Client: A histidine on my target, urease subunit gamma from Streptococcus salivarius, sits where two helices of my minibinder meet it. What surrounds it?

The target sequence is: MQLTMREQEKMMISLAAMIAQRRKDKGIKLNHPEAVALITDYVLEGAREGKTVAQLMDEARNLLTREDVMEGIAEMIPMIQVEATFTDSTKLVTVHDPIQ

The starting design is: QHINFRYLYRQFGMSMKHLIQKFKKSKDKKKKERIVKLMLQLIENYSPFHDAFGKLYKIVQKFLKAAEKGDDKKSKKIVKKVEKEAEELAKLL

This is the structural model for those sequences.
């Protein structure tokens, strides 16, 4: 199996997100790259699953609360932008105020 | 080395830009100090990924010291250096 450079990058984000999710499930507060990885992975996988940009923008805002992350992290992230591949096109997904 | 984490480094750059803009807009000394402390926290969170974050961390530590003293001239000079170094880190992406 051969992976493109983009596919390799997505695999690394997926791994980071799985680790971050395990930490969140244990009640460990997430740092910046961990929070970003979780939200980014959700968008990338959702695009492959056939969800719309609108669905992902809305759903990705429900992944993390301020209690899930270290103090200060939510302040650092007013938005997350993910360039995601949908069926035959690449679209920009912007998740505003992703950490509630 | 850096290609595998492109999504993270882009968001680091966006967050640094956001914090720098908040610092420039803030008129309150305590808020400025807090914003610089947030920059340190952000850079520290990425220190395991590349040695270049350690260099930026040291520059921002000097920034915090100037902000704590209320040295406006030195703070303005250092914030320009922080912007430049953060942009150069973004080029590693």
């Amino acid at each position: 199996m051969q992976l493109t450079m983009r596919e390799q990058e997505k695999m690394m984000i997926s791994l980071a997100a799985m680790i971050a999710q395990r930490r969140k499930d244990k009640g460990i507060k997430l740092n910046h790259p961990e929070a970003v990885a979780l939200i980014t992975d959700y968008v990338l996988e959702g695009a492959r699953e056939g969800k719309t940009v609108a669905q992902l923008m809305d759903e990705a805002r429900n992944l993390l609360t301020r209690e899930d992350v270290m103090e200060g992290i939510a302040e650092m992230i007013p938005m997350i932008q993910v360039e995601a591949t949908f069926t035959d096109s690449t679209k920009l997904v912007t998740v505003h105020d992703p950490i509630q | 080395q850096h290609i595998n984490f492109r999504y993270l480094y882009r968001q680091f750059g966006m967050s640094m830009k956001h914090l720098i803009q908040k610092f420039k807009k803030s008129k309150d000394k305590k808020k400025k100090e807090r914003i610089v402390k947030l920059m340190l926290q952000l850079i520290e969170n990425y220190s395991p990924f590349h040695d270049a974050f350690g260099k930026l961390y040291k520059i921002v530590q000097k920034f915090l010291k100037a902000a704590e003293k209320g040295d406006d001239k030195k703070s303005k000079k250092i914030v320009k250096k922080v912007e430049k170094e953060a942009e150069e880190l973004a080029k590693l992406l």

Consultant: That is target H32, touched by binder S15, L42, N45 and Y46. The binder's first helix also covers nonpolar target I13 and V36 and reaches a strand edge at Q81. All structures and outcomes here are computed, with nothing measured.

Client: What does the first trial, N4P+Y7M+S47A, do?

Consultant: It is predicted to be tolerated, and the start remains the working design. Proline settles the binder's opening loop against target M5, Q8 and E9. In the first helix, methionine keeps tyrosine's contacts with target I13 and L44 but loses E9 and T40, so gains and losses may cancel.

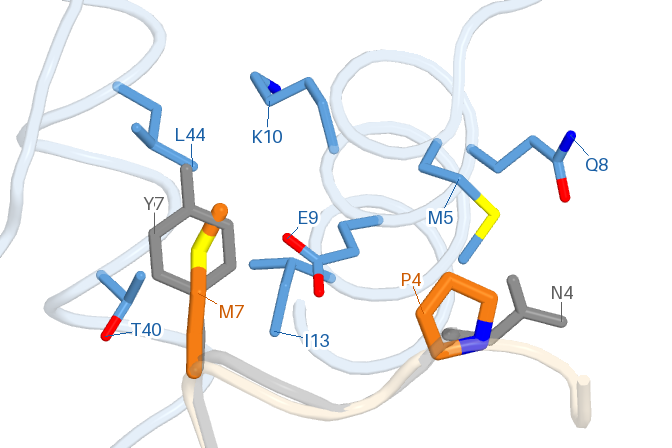
Y7M and N4P near target Q8, E9 and I13, with old side chains gray, new ones orange and target residues blue. Throughout, dashed lines are the polar contacts of just the one model drawn; the discussion ignores those that don't recur across predictions.

Client: And N4P+Y7M+L38A?

Consultant: Computed binding goes down. Binder L38, in the second helix, rests on target G72, E75 and M76, whereas alanine only grazes M76, and the salt bridges from binder K22 and R34 to E75 disappear. The overlap with the previous trial points toward L38A as the cost here.

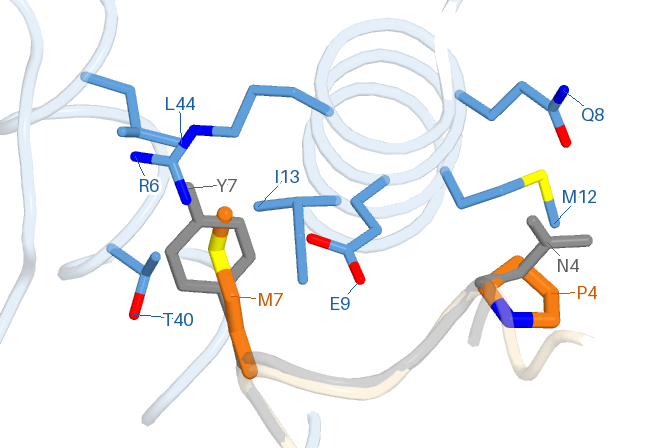
Y7M and N4P beside target M12, I13 and L44.

Client: How does I35L+L38A+N45Q fare?

Consultant: It slightly underperforms in silico. The bridges to target E75 vanish again. Further along the second helix, the longer Q45 keeps a hydrogen bond to the backbone of target H32 but stops packing against H32 and P33. Binder position 35 makes no lasting contact.

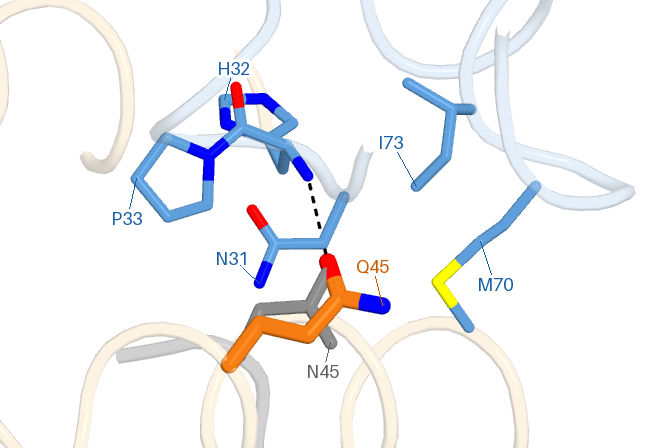
N45Q beside target N31, H32 and P33.

Client: What about N4P+M14I+Q41M+N45Q?

Consultant: Computed binding is about level. Binder M41 trades glutamine's hydrogen bond to the target E71 backbone for contact with G72. In the first helix, the shorter I14 holds target Q81 but lets go of M79.

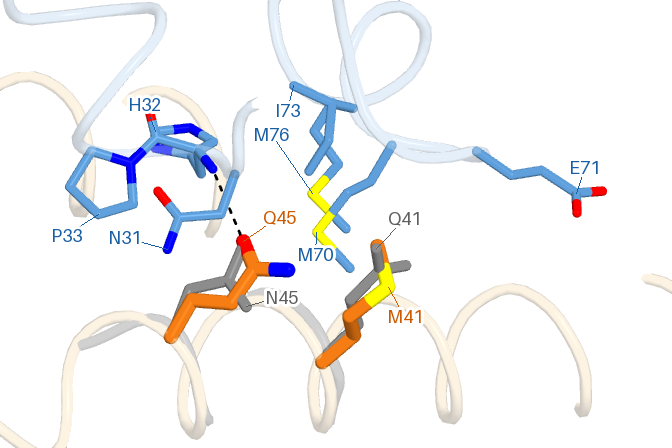
N45Q and Q41M near target H32, E71 and M76.

Client: And N4P+Q11N+M14I+Q41M?

Consultant: The modelled interface improves slightly, making this the working design. Binder N11, though shorter than glutamine, still touches target V36 and I80 and bonds to the Q81 backbone. Binder M41 spreads over target G72, I73 and M76, and binder R10 gains a salt bridge to E83. The difference from the previous trial is asparagine at both 11 and 45, so either could matter.

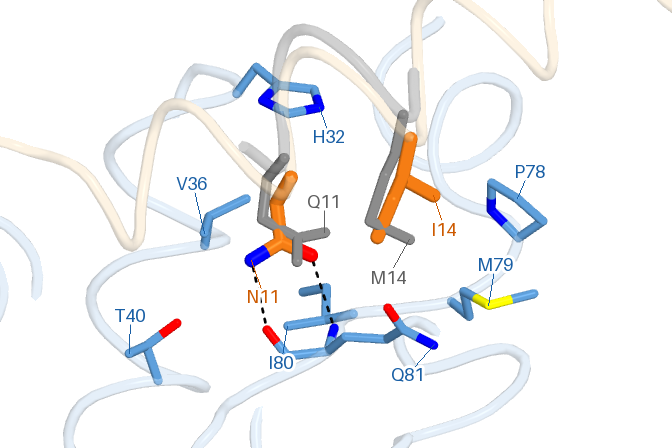
Q11N and M14I near target V36, I80 and Q81.

Client: What comes of Y7F+R10K+N11Q+I14M?

Consultant: It is predicted to be damaging. Binder F7 finds nonpolar target V36 and A37 but leaves L44 and V82, while K10 loses arginine's hold on target Q81 and E83. The bridge from binder R6 to target E9 also goes, so weaker charge pairing may contribute.

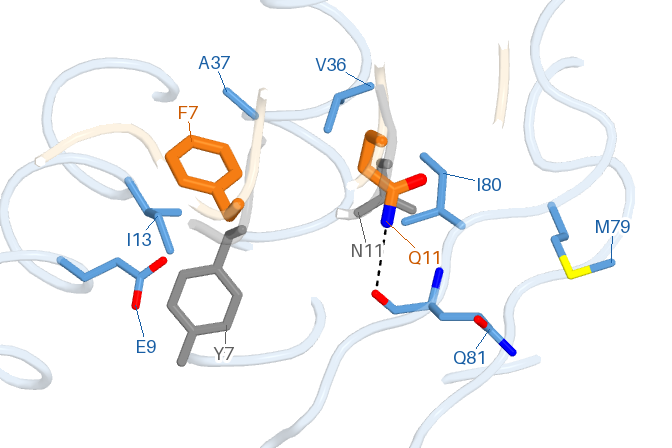
Y7F and N11Q among target I13, V36 and Q81.

Client: How about Y7M+N11Q+N45Q?

Consultant: The modelled interface deteriorates. Binder Q11 reproduces asparagine's contacts, but M7 loses target T40 and V82, and Q45 gives up packing against H32 and P33. Thinner packing is a plausible cause, though no substitution is isolated.

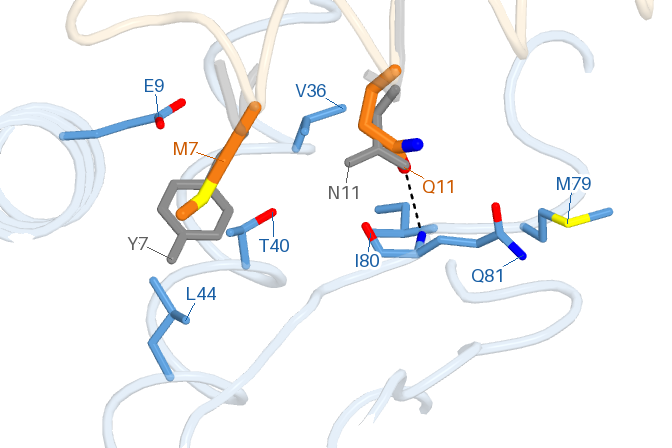
Y7M and N11Q near target T40, L44 and Q81.

Client: What happens with N11F+L42V+Y46I?

Consultant: Computed binding falls sharply, and no reliable binding arrangement emerges. Phenylalanine cannot make the side-chain hydrogen bond that binder N11 can offer target Q81. Binder L42 and Y46 both flank target H32, and smaller, branched replacements may leave it poorly covered. Both explanations are inferences from the old contacts.

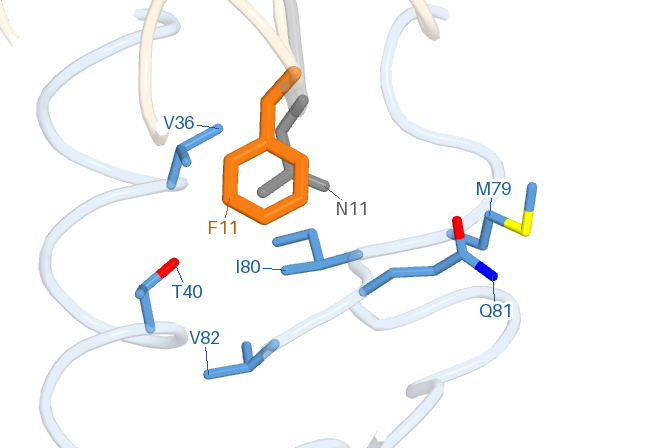
N11F with target V36, I80 and Q81.

Client: And Y7M+K29P+L38A?

Consultant: This is expected to reduce affinity. Binder M7 exchanges target I13 and L44 for E83, and A38 gives up most of leucine's contact. Binder position 29 has no steady partner, but proline there could disturb the second helix.

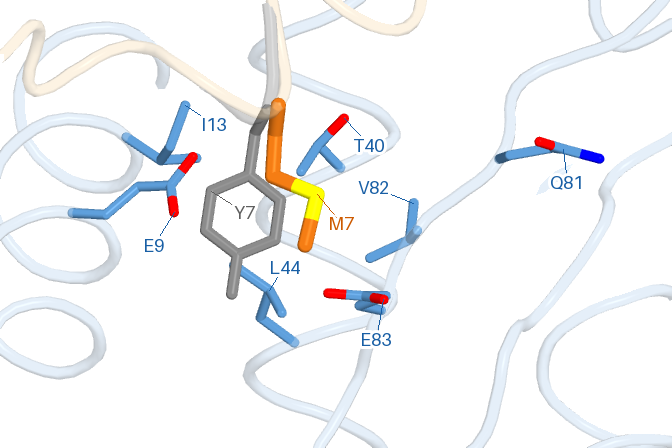
Y7M among target E9, T40, V82 and E83.

Client: What does Y7M+R10K+N45Q give?

Consultant: It underperforms in silico. Binder K10 preserves arginine's contacts with target Q81 and E83 this time. The cost may lie in packing, since M7 loses target I13 and V82, and binder Q45 and L8 both lose P33.

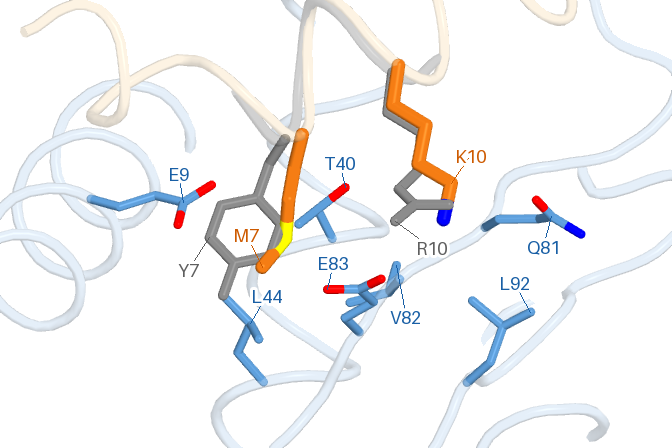
Y7M and R10K near target T40, Q81 and E83.

Client: And N11Q+N45Q+Y46N+E87K?

Consultant: Computed binding goes down. Binder N46 still hydrogen-bonds to target H32 but lacks the ring that lies against H32 and P33, suggesting that tyrosine supplies more than a polar group. Binder Q11 keeps the existing contacts, and position 87, in the fourth helix, has none that persist.

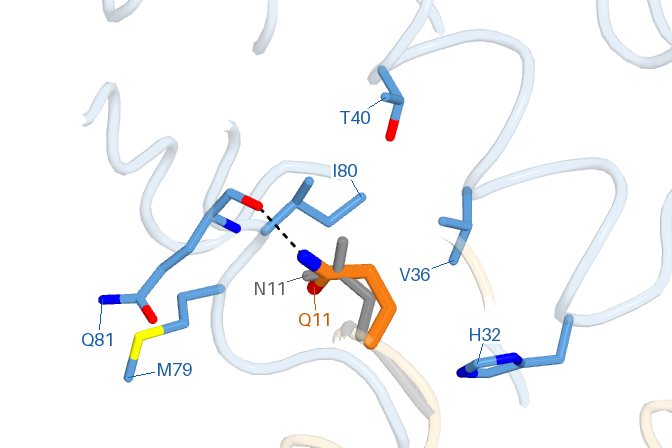
N11Q beside target V36, I80 and Q81.

Client: How does Q1N+N45Q+F63L do?

Consultant: It outperforms in silico and becomes the working design. The contacts do not explain why. Binder positions 1 and 63, at the chain's start and in the third helix, do not engage the target steadily. Q45 keeps target N31 and the H32 backbone bond while shedding packing, just as in losing trials.

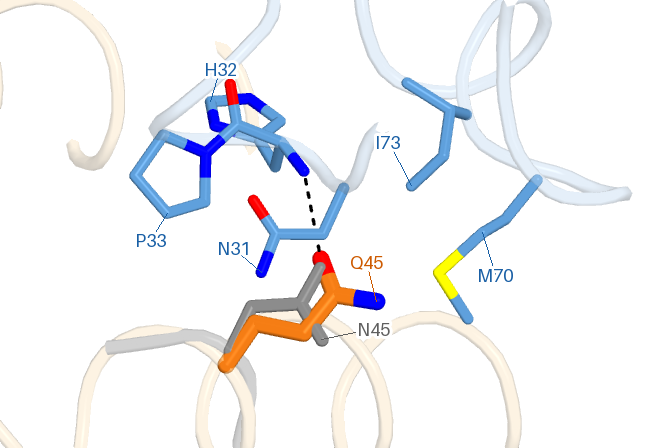
N45Q near target N31, H32 and P33.

Client: From there, what about P4Y+N11Q+I14R+L38M?

Consultant: It is predicted to be tolerated, but is not carried forward. Binder Y4 and R14 add hydrogen bonds to target Q8 and Q81 respectively, Q11 moves its backbone bond to target M79, and M38 matches leucine's contacts. Losing the bond from binder H18 to the E75 backbone may offset the gains.

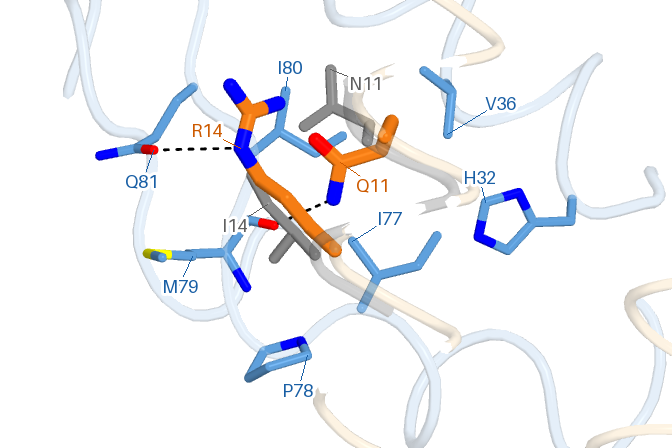
N11Q and I14R along target M79, I80 and Q81.

Client: And Y7M+R10K+L38A+F49L?

Consultant: The modelled interface deteriorates. Binder K10 pairs with target E83, and M7 swaps I13 for E83. In the second helix, however, A38 scarcely reaches target M76 and L49 only brushes P33, so that helix may lose too much nonpolar contact.

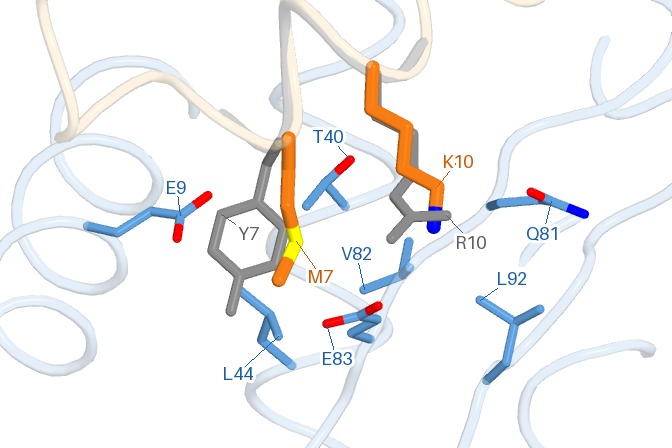
Y7M and R10K beside target T40, V82 and E83.

Client: What is the result of Y7M+Q45N+F49L?

Consultant: It is expected to reduce affinity. Binder N45 regains packing against target H32 and P33, but M7 retains only T40 and L44, and L49 loses P33. Both trials with F49L fall behind, which hints that the ring's reach is useful, although both also contain Y7M.

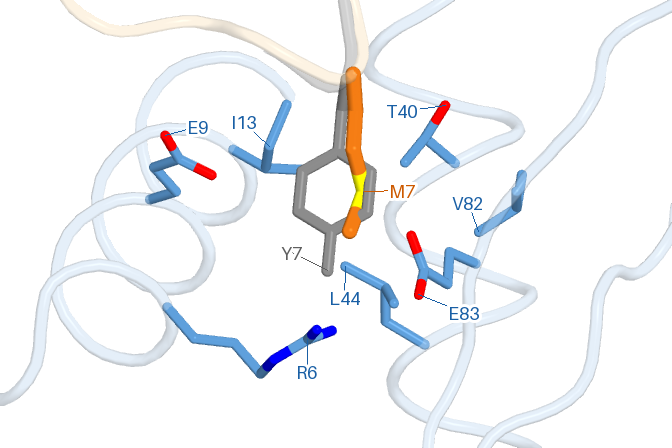
Y7M with target I13, T40 and L44.

Client: And Y7R+R10K+N11Q?

Consultant: Computed binding hardly moves, so the working design stays. Binder R7 replaces much of tyrosine's packing with a salt bridge to target E9 and a bond to the E83 backbone. Binder R6 loses its own bridge to E9, so the charge pairing may simply change hands.

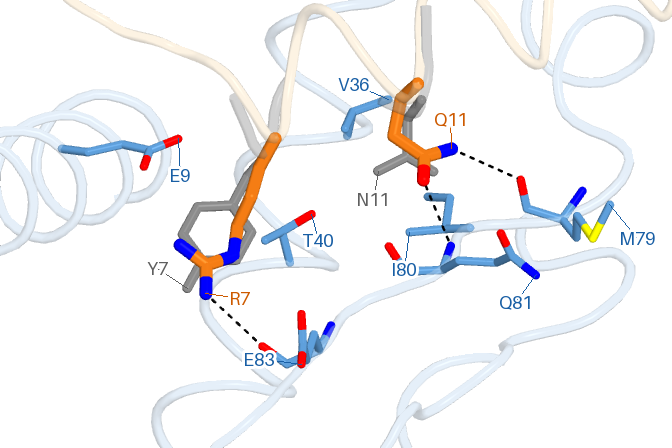
Y7R and N11Q near target E9, Q81 and E83.

Client: How about P4N+Y7M+I14M?

Consultant: It performs about equally in silico and is not kept. Binder N4 touches target M12 in place of Q8 and E9, and M14 recovers M79. M7 covers all of tyrosine's partners except target I13, so little contact is lost overall.

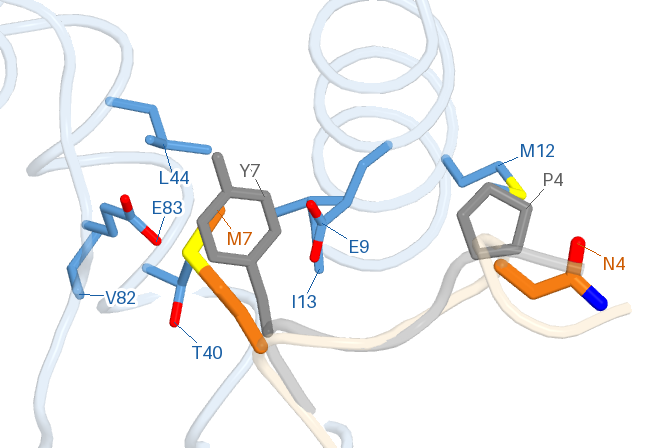
Y7M and P4N near target E9, M12 and T40.

Client: What does I3S+Y7M+L38A do?

Consultant: It is predicted to be slightly advantageous and becomes the working design. Binder M7 lies against target T40, V82 and E83, while binder R6 gains a bridge to E83 and R10 a hydrogen bond to Q81. These may outweigh the lost leucine packing and bridges at target E75. Binder S3 only skims the target, so its contacts do not explain why Y7M+L38A fares better in this company.

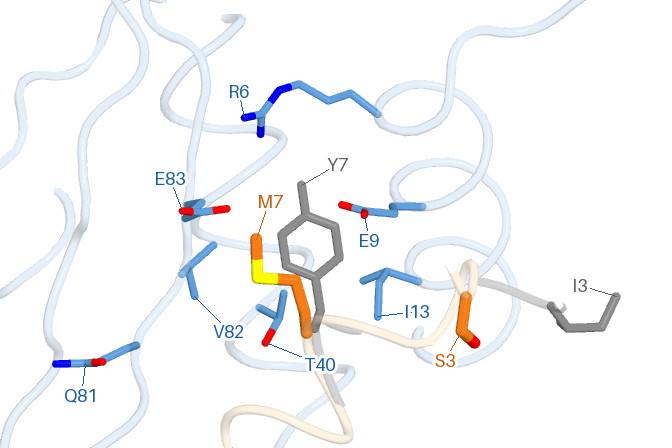
Y7M and I3S near target E9, T40, V82 and E83.

Client: And I14M+S15F+Q45D?

Consultant: It is predicted to be severely damaging, leaving no dependable model of the complex. Binder S15 hydrogen-bonds to target H32 and the M76 backbone, and phenylalanine would probably break those bonds and crowd the site. D45 also brings a charge beside target N31 and H32, so the blame cannot be assigned to one substitution.

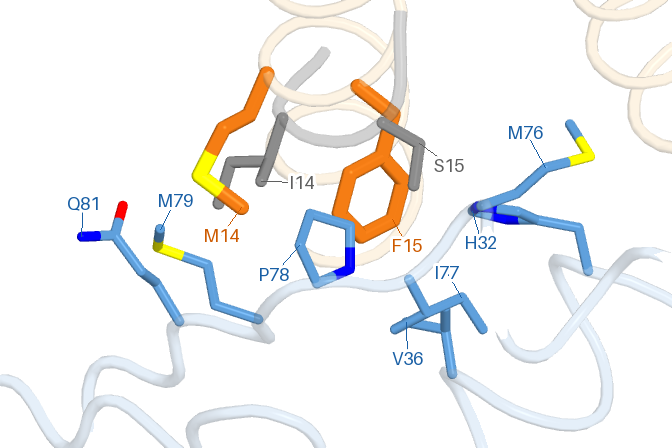
S15F and I14M with target H32, M76 and M79.

Client: Which design comes out best overall?

Consultant: The one carrying Q1N+I3S+N4P+Y7M+Q11N+M14I+L38A+Q41M+N45Q+F63L, which far outperforms the start in silico and has a confidently predicted interface.

Its sequence is: NHSPFRMLYRNFGISMKHLIQKFKKSKDKKKKERIVKAMLMLIEQYSPFHDAFGKLYKIVQKLLKAAEKGDDKKSKKIVKKVEKEAEELAKLL

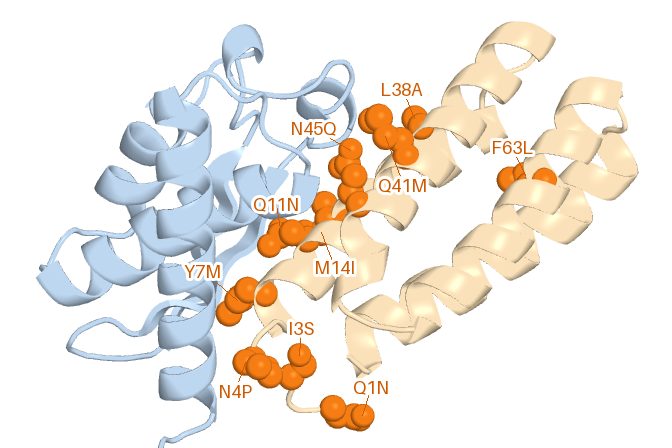
The final complex, with the target pale blue, the binder pale orange and side chains that differ from the start as orange spheres.

Client: So what does this target want from a binder?

Consultant: The predictions favor enclosing target H32 with a small polar side chain at binder position 15, leucine at 42, a neutral amide at 45 and tyrosine at 46, with an aromatic ring at 49 over target P33. Nonpolar binder L8 covers target I13, V36 and A37, while L19 and M41 meet M76.

Along the target strand, they favor an amide at binder position 11 to bond with the backbone, and arginines at 6 and 10 to pair with the acidic E9 and E83. Binder positions 4 and 14 accept varied side chains, whereas methionine at 7 and alanine at 38 depend on context and usually appear in losing designs.

The predictions argue most strongly against combinations that put bulky rings at 11 or 15 while trimming or charging the side chains around target H32, though that evidence comes from grouped substitutions.